User: How does this minibinder sit on its target, an HPF/RaiA family ribosome-associated protein from Chitinophagaceae?

Target: MTIQFNTDNNLSVREGFSKKLQDMLNSELKRFDEIITRLEVHFGDENGHKKGVDDKRCLLEARVKGKNPVVVTAFASNYEIAAKDAAEKLKKTLNAVLQKMQAH

Starting binder: SDENEFDIDSEKGLKKLVRFMEKHGMNKAAKVTKAFIKSAKEKKTEKEFKDFFTDMMFIASYKIEGKKSEKEIEKLVKKVAKKYGLNQ

Backbone model:
């Protein structure tokens, strides 16, 4: 699947960090490769440079063949954990989508 | 229902987000989102829709997951309204 990162504030981190996250997301979501045409990743930080509990944010937008995009979110202490947690939520949602596609 | 399905590139996705927010009692957030849709500014780009959607969706998620108080949610909504020039 095609994975696209969209962050407003961390352009220089995007290139190295995005490769690590692409490998993780491809591995986590491999079962859904046939139905996801594109995955977009949106990161945010509620407090900017201030430390806080679970203040890193990840939104995943999965473009599913023949359907509107699926959107999930997660919050964590760092972006990698937020993305992994969002990927877990996405897997649960996509399993339900696949079940509906196979049902009459 | 298809509650997690949104067209985040367009006004359609924001209109659905408004209904989602109203369903979950987020009337102030819905009001700000409606104001963004009605903005008299130039034609909005896909990036502008995505950015605004993302900001408001994180706020909605904080509410749904119980991670922030009502006062914290209201503060975040006002912050987004200010960011996009939507003082209500």
């Amino acid at each position: 699947m095609t994975i696209q990162f969209n962050t407003d504030n961390n352009l220089s981190v995007r290139e190295g960090f995005s490769k690590k996250l692409q490998d993780m997301l491809n591995s986590e979501l491999k079962r859904f490769d046939e139905i996801i045409t594109r995955l977009e990743v949106h990161f945010g930080d509620e407090n900017g440079h201030k430390k806080g509990v679970d203040d890193k944010r990840c939104l995943l937008e999965a473009r599913v063949k023949g359907k509107n995009p699926v959107v999930v979110t997660a919050f964590a202490s760092n972006y990698e954990i937020a993305a992994k947690d969002a990927a877990e939520k996405l897997k649960k949602t996509l399993n339900a989508v696949l079940q509906k596609m196979q049902a009459h | 229902s298809d509650e997690n399905e949104f067209d985040i590139d367009s006004e359609k996705g924001l209109k659905k987000l408004v209904r989602f927010m109203e369903k979950h009692g987020m009337n102030k957030a819905a009001k700000v989102t409606k104001a963004f849709i009605k903005s008299a500014k130039e034609k909005k780009t896909e990036k502008e829709f995505k950015d605004f959607f993302t900001d408001m969706m994180f706020i909605a998620s904080y509410k749904i997951e119980g991670k922030k108080s009502e006062k914290e949610i209201e503060k975040l909504v006002k912050k987004v309204a200010k960011k996009y020039g939507l003082n209500q």

Expert: Its third helix lies across the target's strands, with binder F58 against target R57, C58, L59, T73 and F75. In a loop, binder N4 and F6 form backbone hydrogen bonds with target V71 and P69. All structures and outcomes here are computed predictions, with nothing measured in a lab. Each mutant is compared with the parent, the best design so far.

User: What about changing the binder's F to M at position 6, F to Y at 53 and L to A at 76?

Expert: Both phenylalanines rest on target V71, while binder L76 grazes target E46. Predicted affinity decreases sharply, leaving no reliable pose. Disturbed packing around V71 may be responsible.

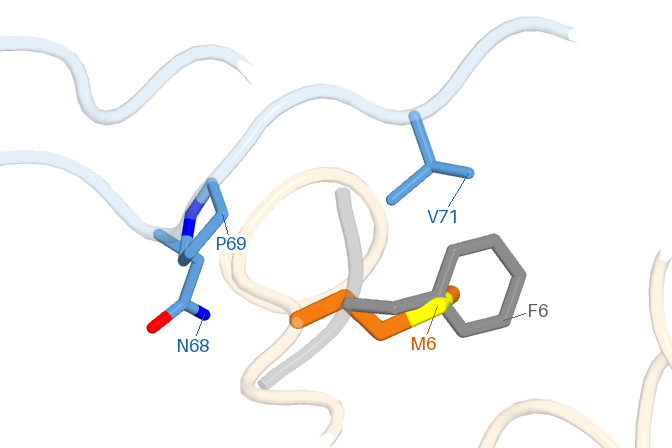
F to M at position 6, overlaid on the parent's pose near target P69 and V71, with the old side chain gray, the new orange and target residues blue. Throughout, dashed lines are the polar contacts of just the one model drawn; the description keeps to bonds found in a majority of the models.

User: And D to N at position 51 with F to H at 53?

Expert: Binder D51 sits near the similarly charged target D8, and binder F53 touches target V71. The pair is predicted to be very harmful, with no convincing placement. A polar histidine may suit valine poorly, outweighing any relief from repulsion.

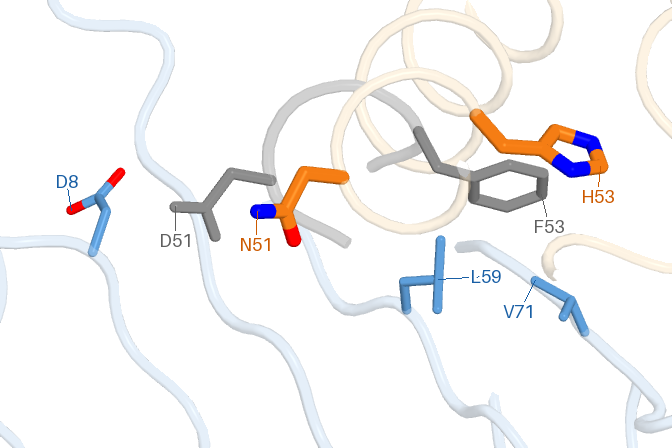
D to N at position 51 and F to H at 53, with target D8, L59 and V71.

User: What does K to E at position 68 do?

Expert: This loop lysine forms a salt bridge with target E46. The mutant is predicted to bind more weakly. The glutamate pairs with target K50 instead, apparently a poor trade.

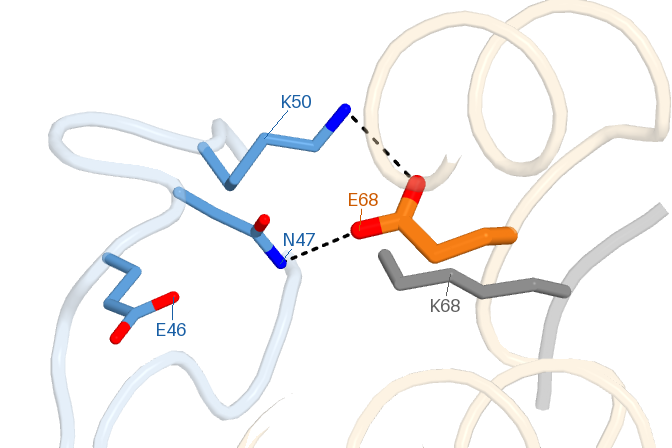
K to E at position 68, with target E46, N47 and K50.

User: How about N to L at position 4 and I to N at 8?

Expert: Binder N4 meets target V71 and T93, and binder I8 leans on target E61. These replacements are expected to hurt. Leucine keeps the old contacts and asparagine adds a hydrogen bond to E61, so the contacts offer no clear explanation.

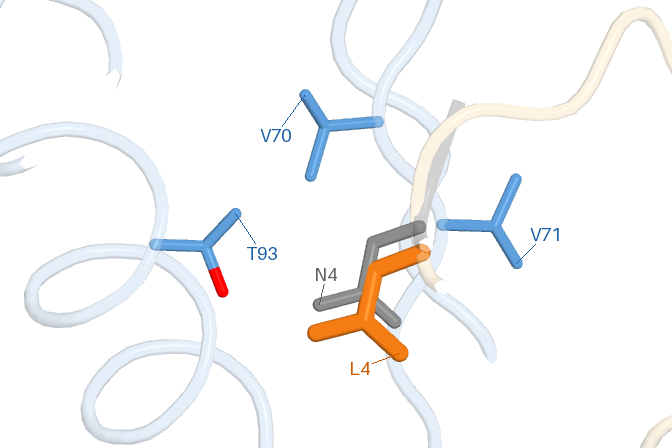
N to L at position 4, with target V70, V71 and T93.

User: And I to H at position 8 alone?

Expert: The isoleucine lies against target E61. Replacing it is predicted to weaken binding greatly, and no dependable pose emerges. This spot may prefer a nonpolar chain to a polar ring.

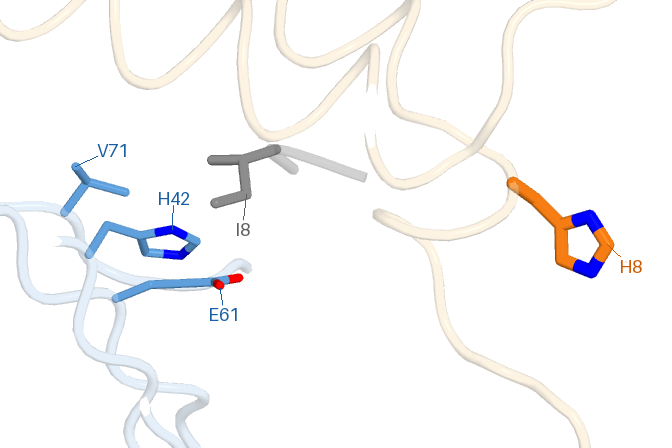
I to H at position 8, overlaid near target H42, E61 and V71.

User: What about E to K at position 5 and Y to M at 62?

Expert: Binder E5 skims target K67 through V70, while binder Y62 rests on target R57 and F75. Predicted affinity falls steeply, and the placement becomes uncertain. Losing the ring, or adding positive charge near target K67, could be the cause.

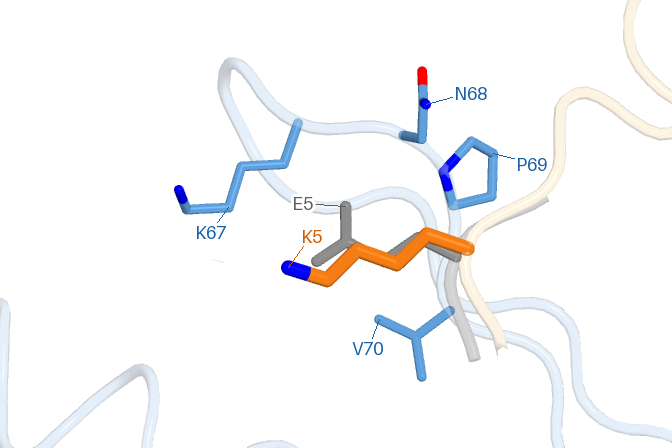
E to K at position 5, with target K67, N68, P69 and V70.

User: How do F to R at position 6 and K to R at 47 fare?

Expert: Binder F6 covers target V71, and binder K47 pairs with target D8. This mutant is predicted to bind far more weakly, without a trustworthy pose. Position 47 keeps its charge, so placing arginine against valine seems the likelier problem.

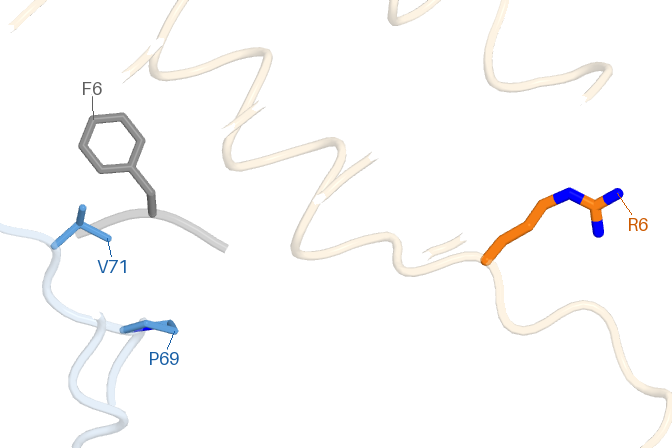
F to R at position 6, overlaid near target P69 and V71.

User: And F to L at position 6, with K to H at both 68 and 79?

Expert: The phenylalanine contacts target P69 and V71; binder K68 pairs with target E46, which binder K79 only brushes. Together the replacements are expected to hurt badly, leaving the pose unresolved. The missing phenyl ring and salt bridge may both matter.

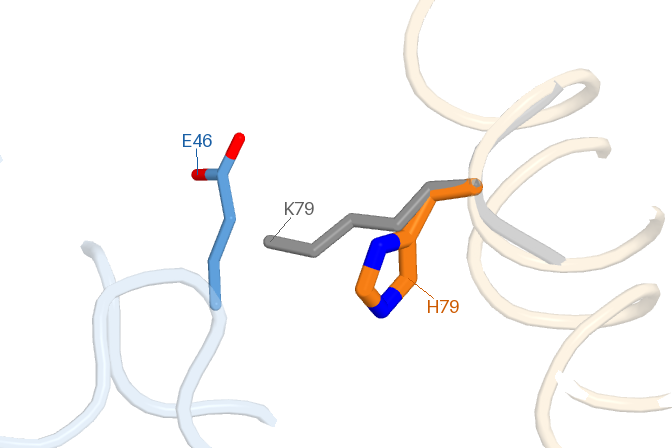
K to H at position 79, overlaid near target E46.

User: What of F to M at position 58 and K to R at 67?

Expert: Binder F58 spans the target's strands, and binder K67 touches target F75. Predicted affinity decreases. Arginine gains a salt bridge to target D54, but methionine retains only target R57 and L59, suggesting that this surface needs a broad ring.

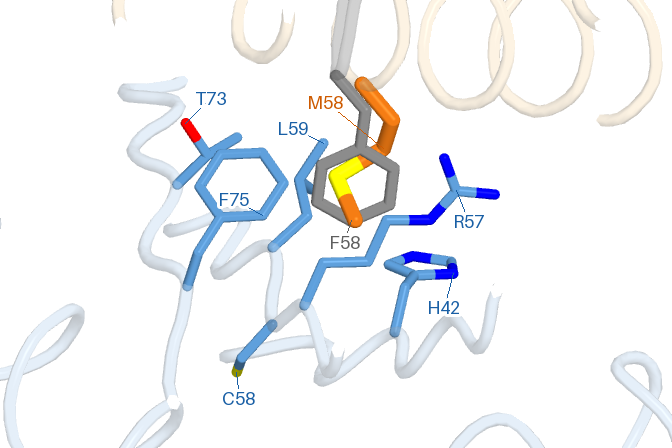
F to M at position 58, with target R57, C58, L59, T73 and F75.

User: Suppose Y to E at position 62 accompanies K to R at 67?

Expert: Both original residues touch target F75, and the tyrosine also meets target R57. The combination is predicted to be severely harmful, with no credible pose. Glutamate probably sacrifices aromatic packing and may repel target E46.

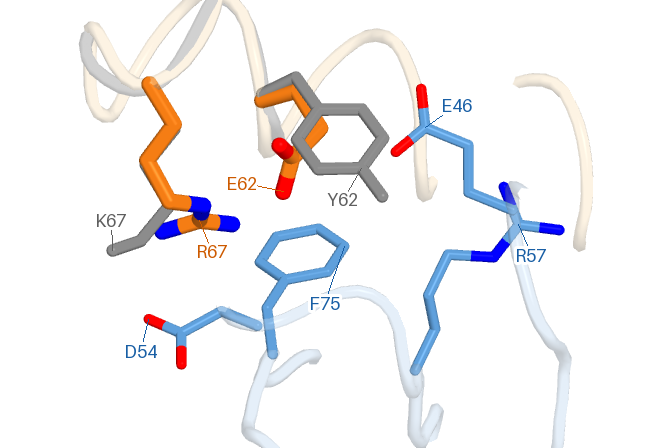
Y to E at position 62 and K to R at 67, overlaid near target E46, D54, R57 and F75.

User: How about E to T at position 5 and F to Y at 58?

Expert: Binder E5 lightly contacts the target loop around N68, while binder F58 lies across the strands. The pair is predicted to be harmless, with no clear gain, so the starting design remains the parent. Threonine meets target N68. Tyrosine preserves the ring's packing and hydrogen bonds to the backbone of target H42 and L59, perhaps only repaying the cost of burying its hydroxyl.

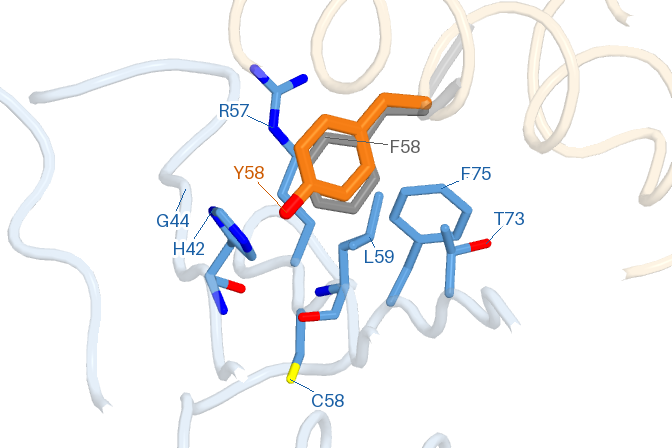
F to Y at position 58, with target H42, R57, L59, T73 and F75.

User: And D to K at position 51 with F to Y at 58?

Expert: The aspartate sits near target D8, and the phenylalanine covers the patch around target L59. Predicted affinity increases, making this the new parent. Tyrosine again bonds to the target backbone, and binder Y62 gains a hydrogen bond to target E46. Lysine scarcely reaches target D8 and N9, so any contribution from it probably comes from removing repulsion.

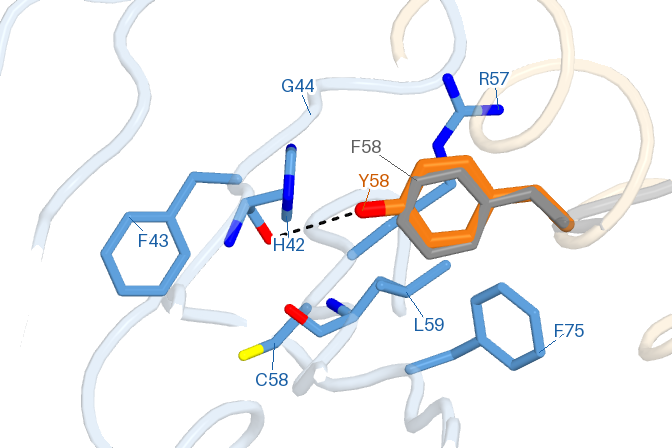
F to Y at position 58, with target H42, G44, R57, L59 and F75.

User: What about N to A at position 4, E to Q at 5 and I to M at 8?

Expert: In this parent, binder N4 hydrogen bonds to target V71 and T93, binder E5 skims the target loop, and binder I8 touches target E61. The mutant is predicted to bind more tightly and becomes the parent. Alanine keeps the backbone bond, glutamine stays peripheral, and methionine reaches target L59, E61 and V71. That wider packing plausibly helps, though no replacement is isolated.

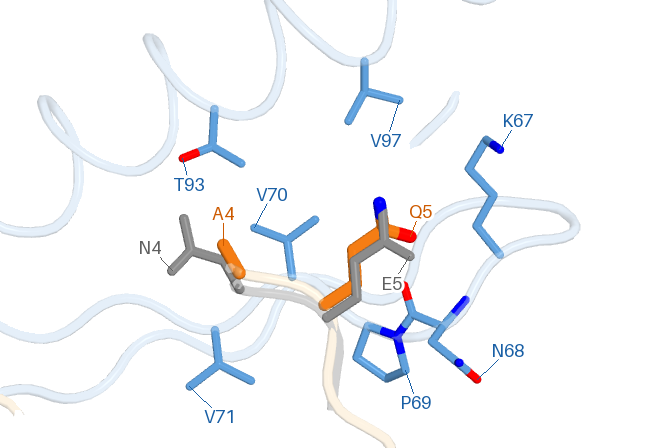
N to A at position 4 and E to Q at 5, with target P69, V71, T93 and V97.

User: How do A to R at position 4, M to F at 57 and Y to K at 62 fare?

Expert: The alanine bonds to target V71's backbone, the methionine touches target L59, and the tyrosine engages target E46 and F75. Predicted affinity drops heavily, with no reliable placement. Crowding or loss of the tyrosine's contacts could explain it.

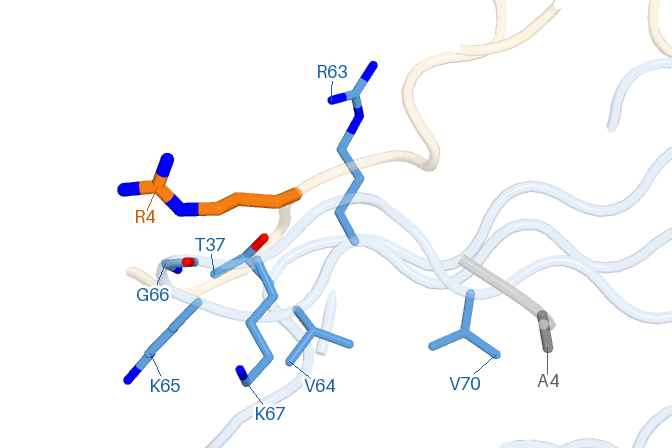
A to R at position 4, overlaid near target R63, K67 and V70.

User: And F to W at position 53 with Y to Q at 58?

Expert: Binder F53 now just grazes target V71, while binder Y58 covers the patch from target R57 to F75. These replacements are expected to hurt greatly, and the pose is uncertain. Glutamine likely cannot fill the ring's space, and tryptophan may be too bulky.

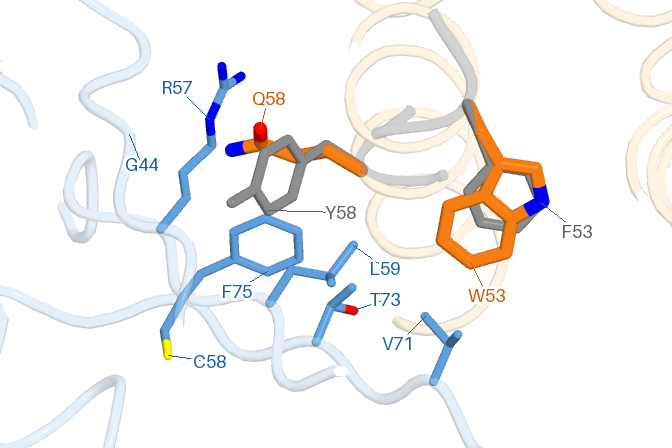
F to W at position 53 and Y to Q at 58, overlaid near target L59, V71, T73 and F75.

User: What does T to I at position 54 do?

Expert: The threonine rests on target L59. This replacement is predicted to be helpful and is kept. Isoleucine touches both target L59 and H42, and binder Y58 regains a hydrogen bond to H42's backbone that the parent lacks. The larger nonpolar side chain probably fills this space better.

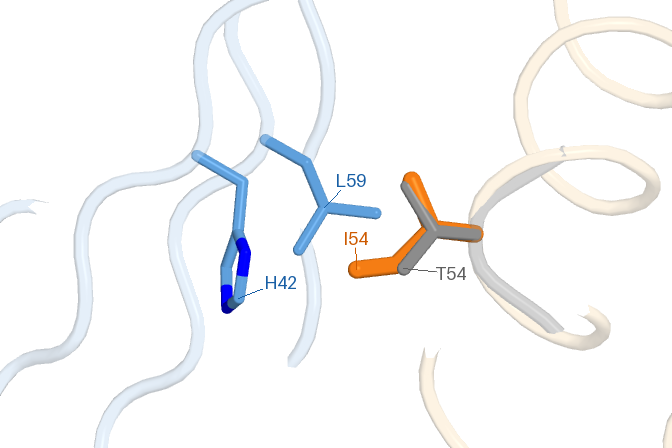
T to I at position 54, with target H42 and L59.

User: Which design is best overall?

Expert: The one carrying A4, Q5, M8, K51, I54 and Y58, which is predicted to bind far more tightly than the start, with a confidently modelled interface.

Its sequence: SDEAQFDMDSEKGLKKLVRFMEKHGMNKAAKVTKAFIKSAKEKKTEKEFKKFFIDMMYIASYKIEGKKSEKEIEKLVKKVAKKYGLNQ

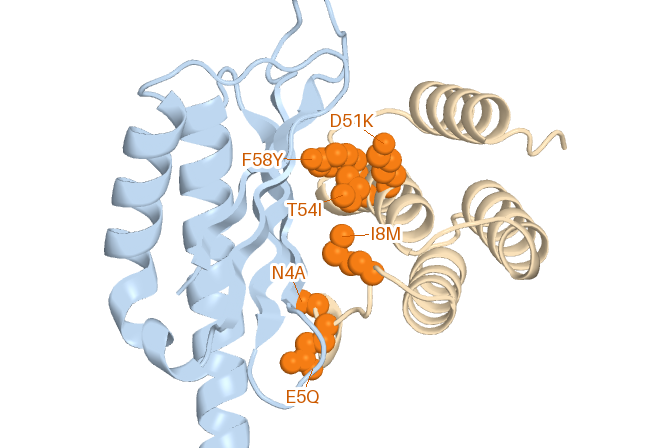
The whole final complex, with the target pale blue, the binder pale orange and side chains that differ from the start as orange spheres.

User: What does this target want from a binder?

Expert: The predictions favor nonpolar cover over target L59 and V71, supplied by binder F6, M8, I54 and M57, with backbone hydrogen bonds from binder positions 4 and 6. They favor aromatic rings at binder 58 and 62 against target F75, lysine at binder 68 facing target E46, and probably no negative charge at binder 51.

They argue against polar side chains at binder 8 and a negative charge at 68. Replacing binder F6 or F53, or removing the rings at 58 or 62, also looks unfavorable, although that evidence comes only from mutants with several replacements.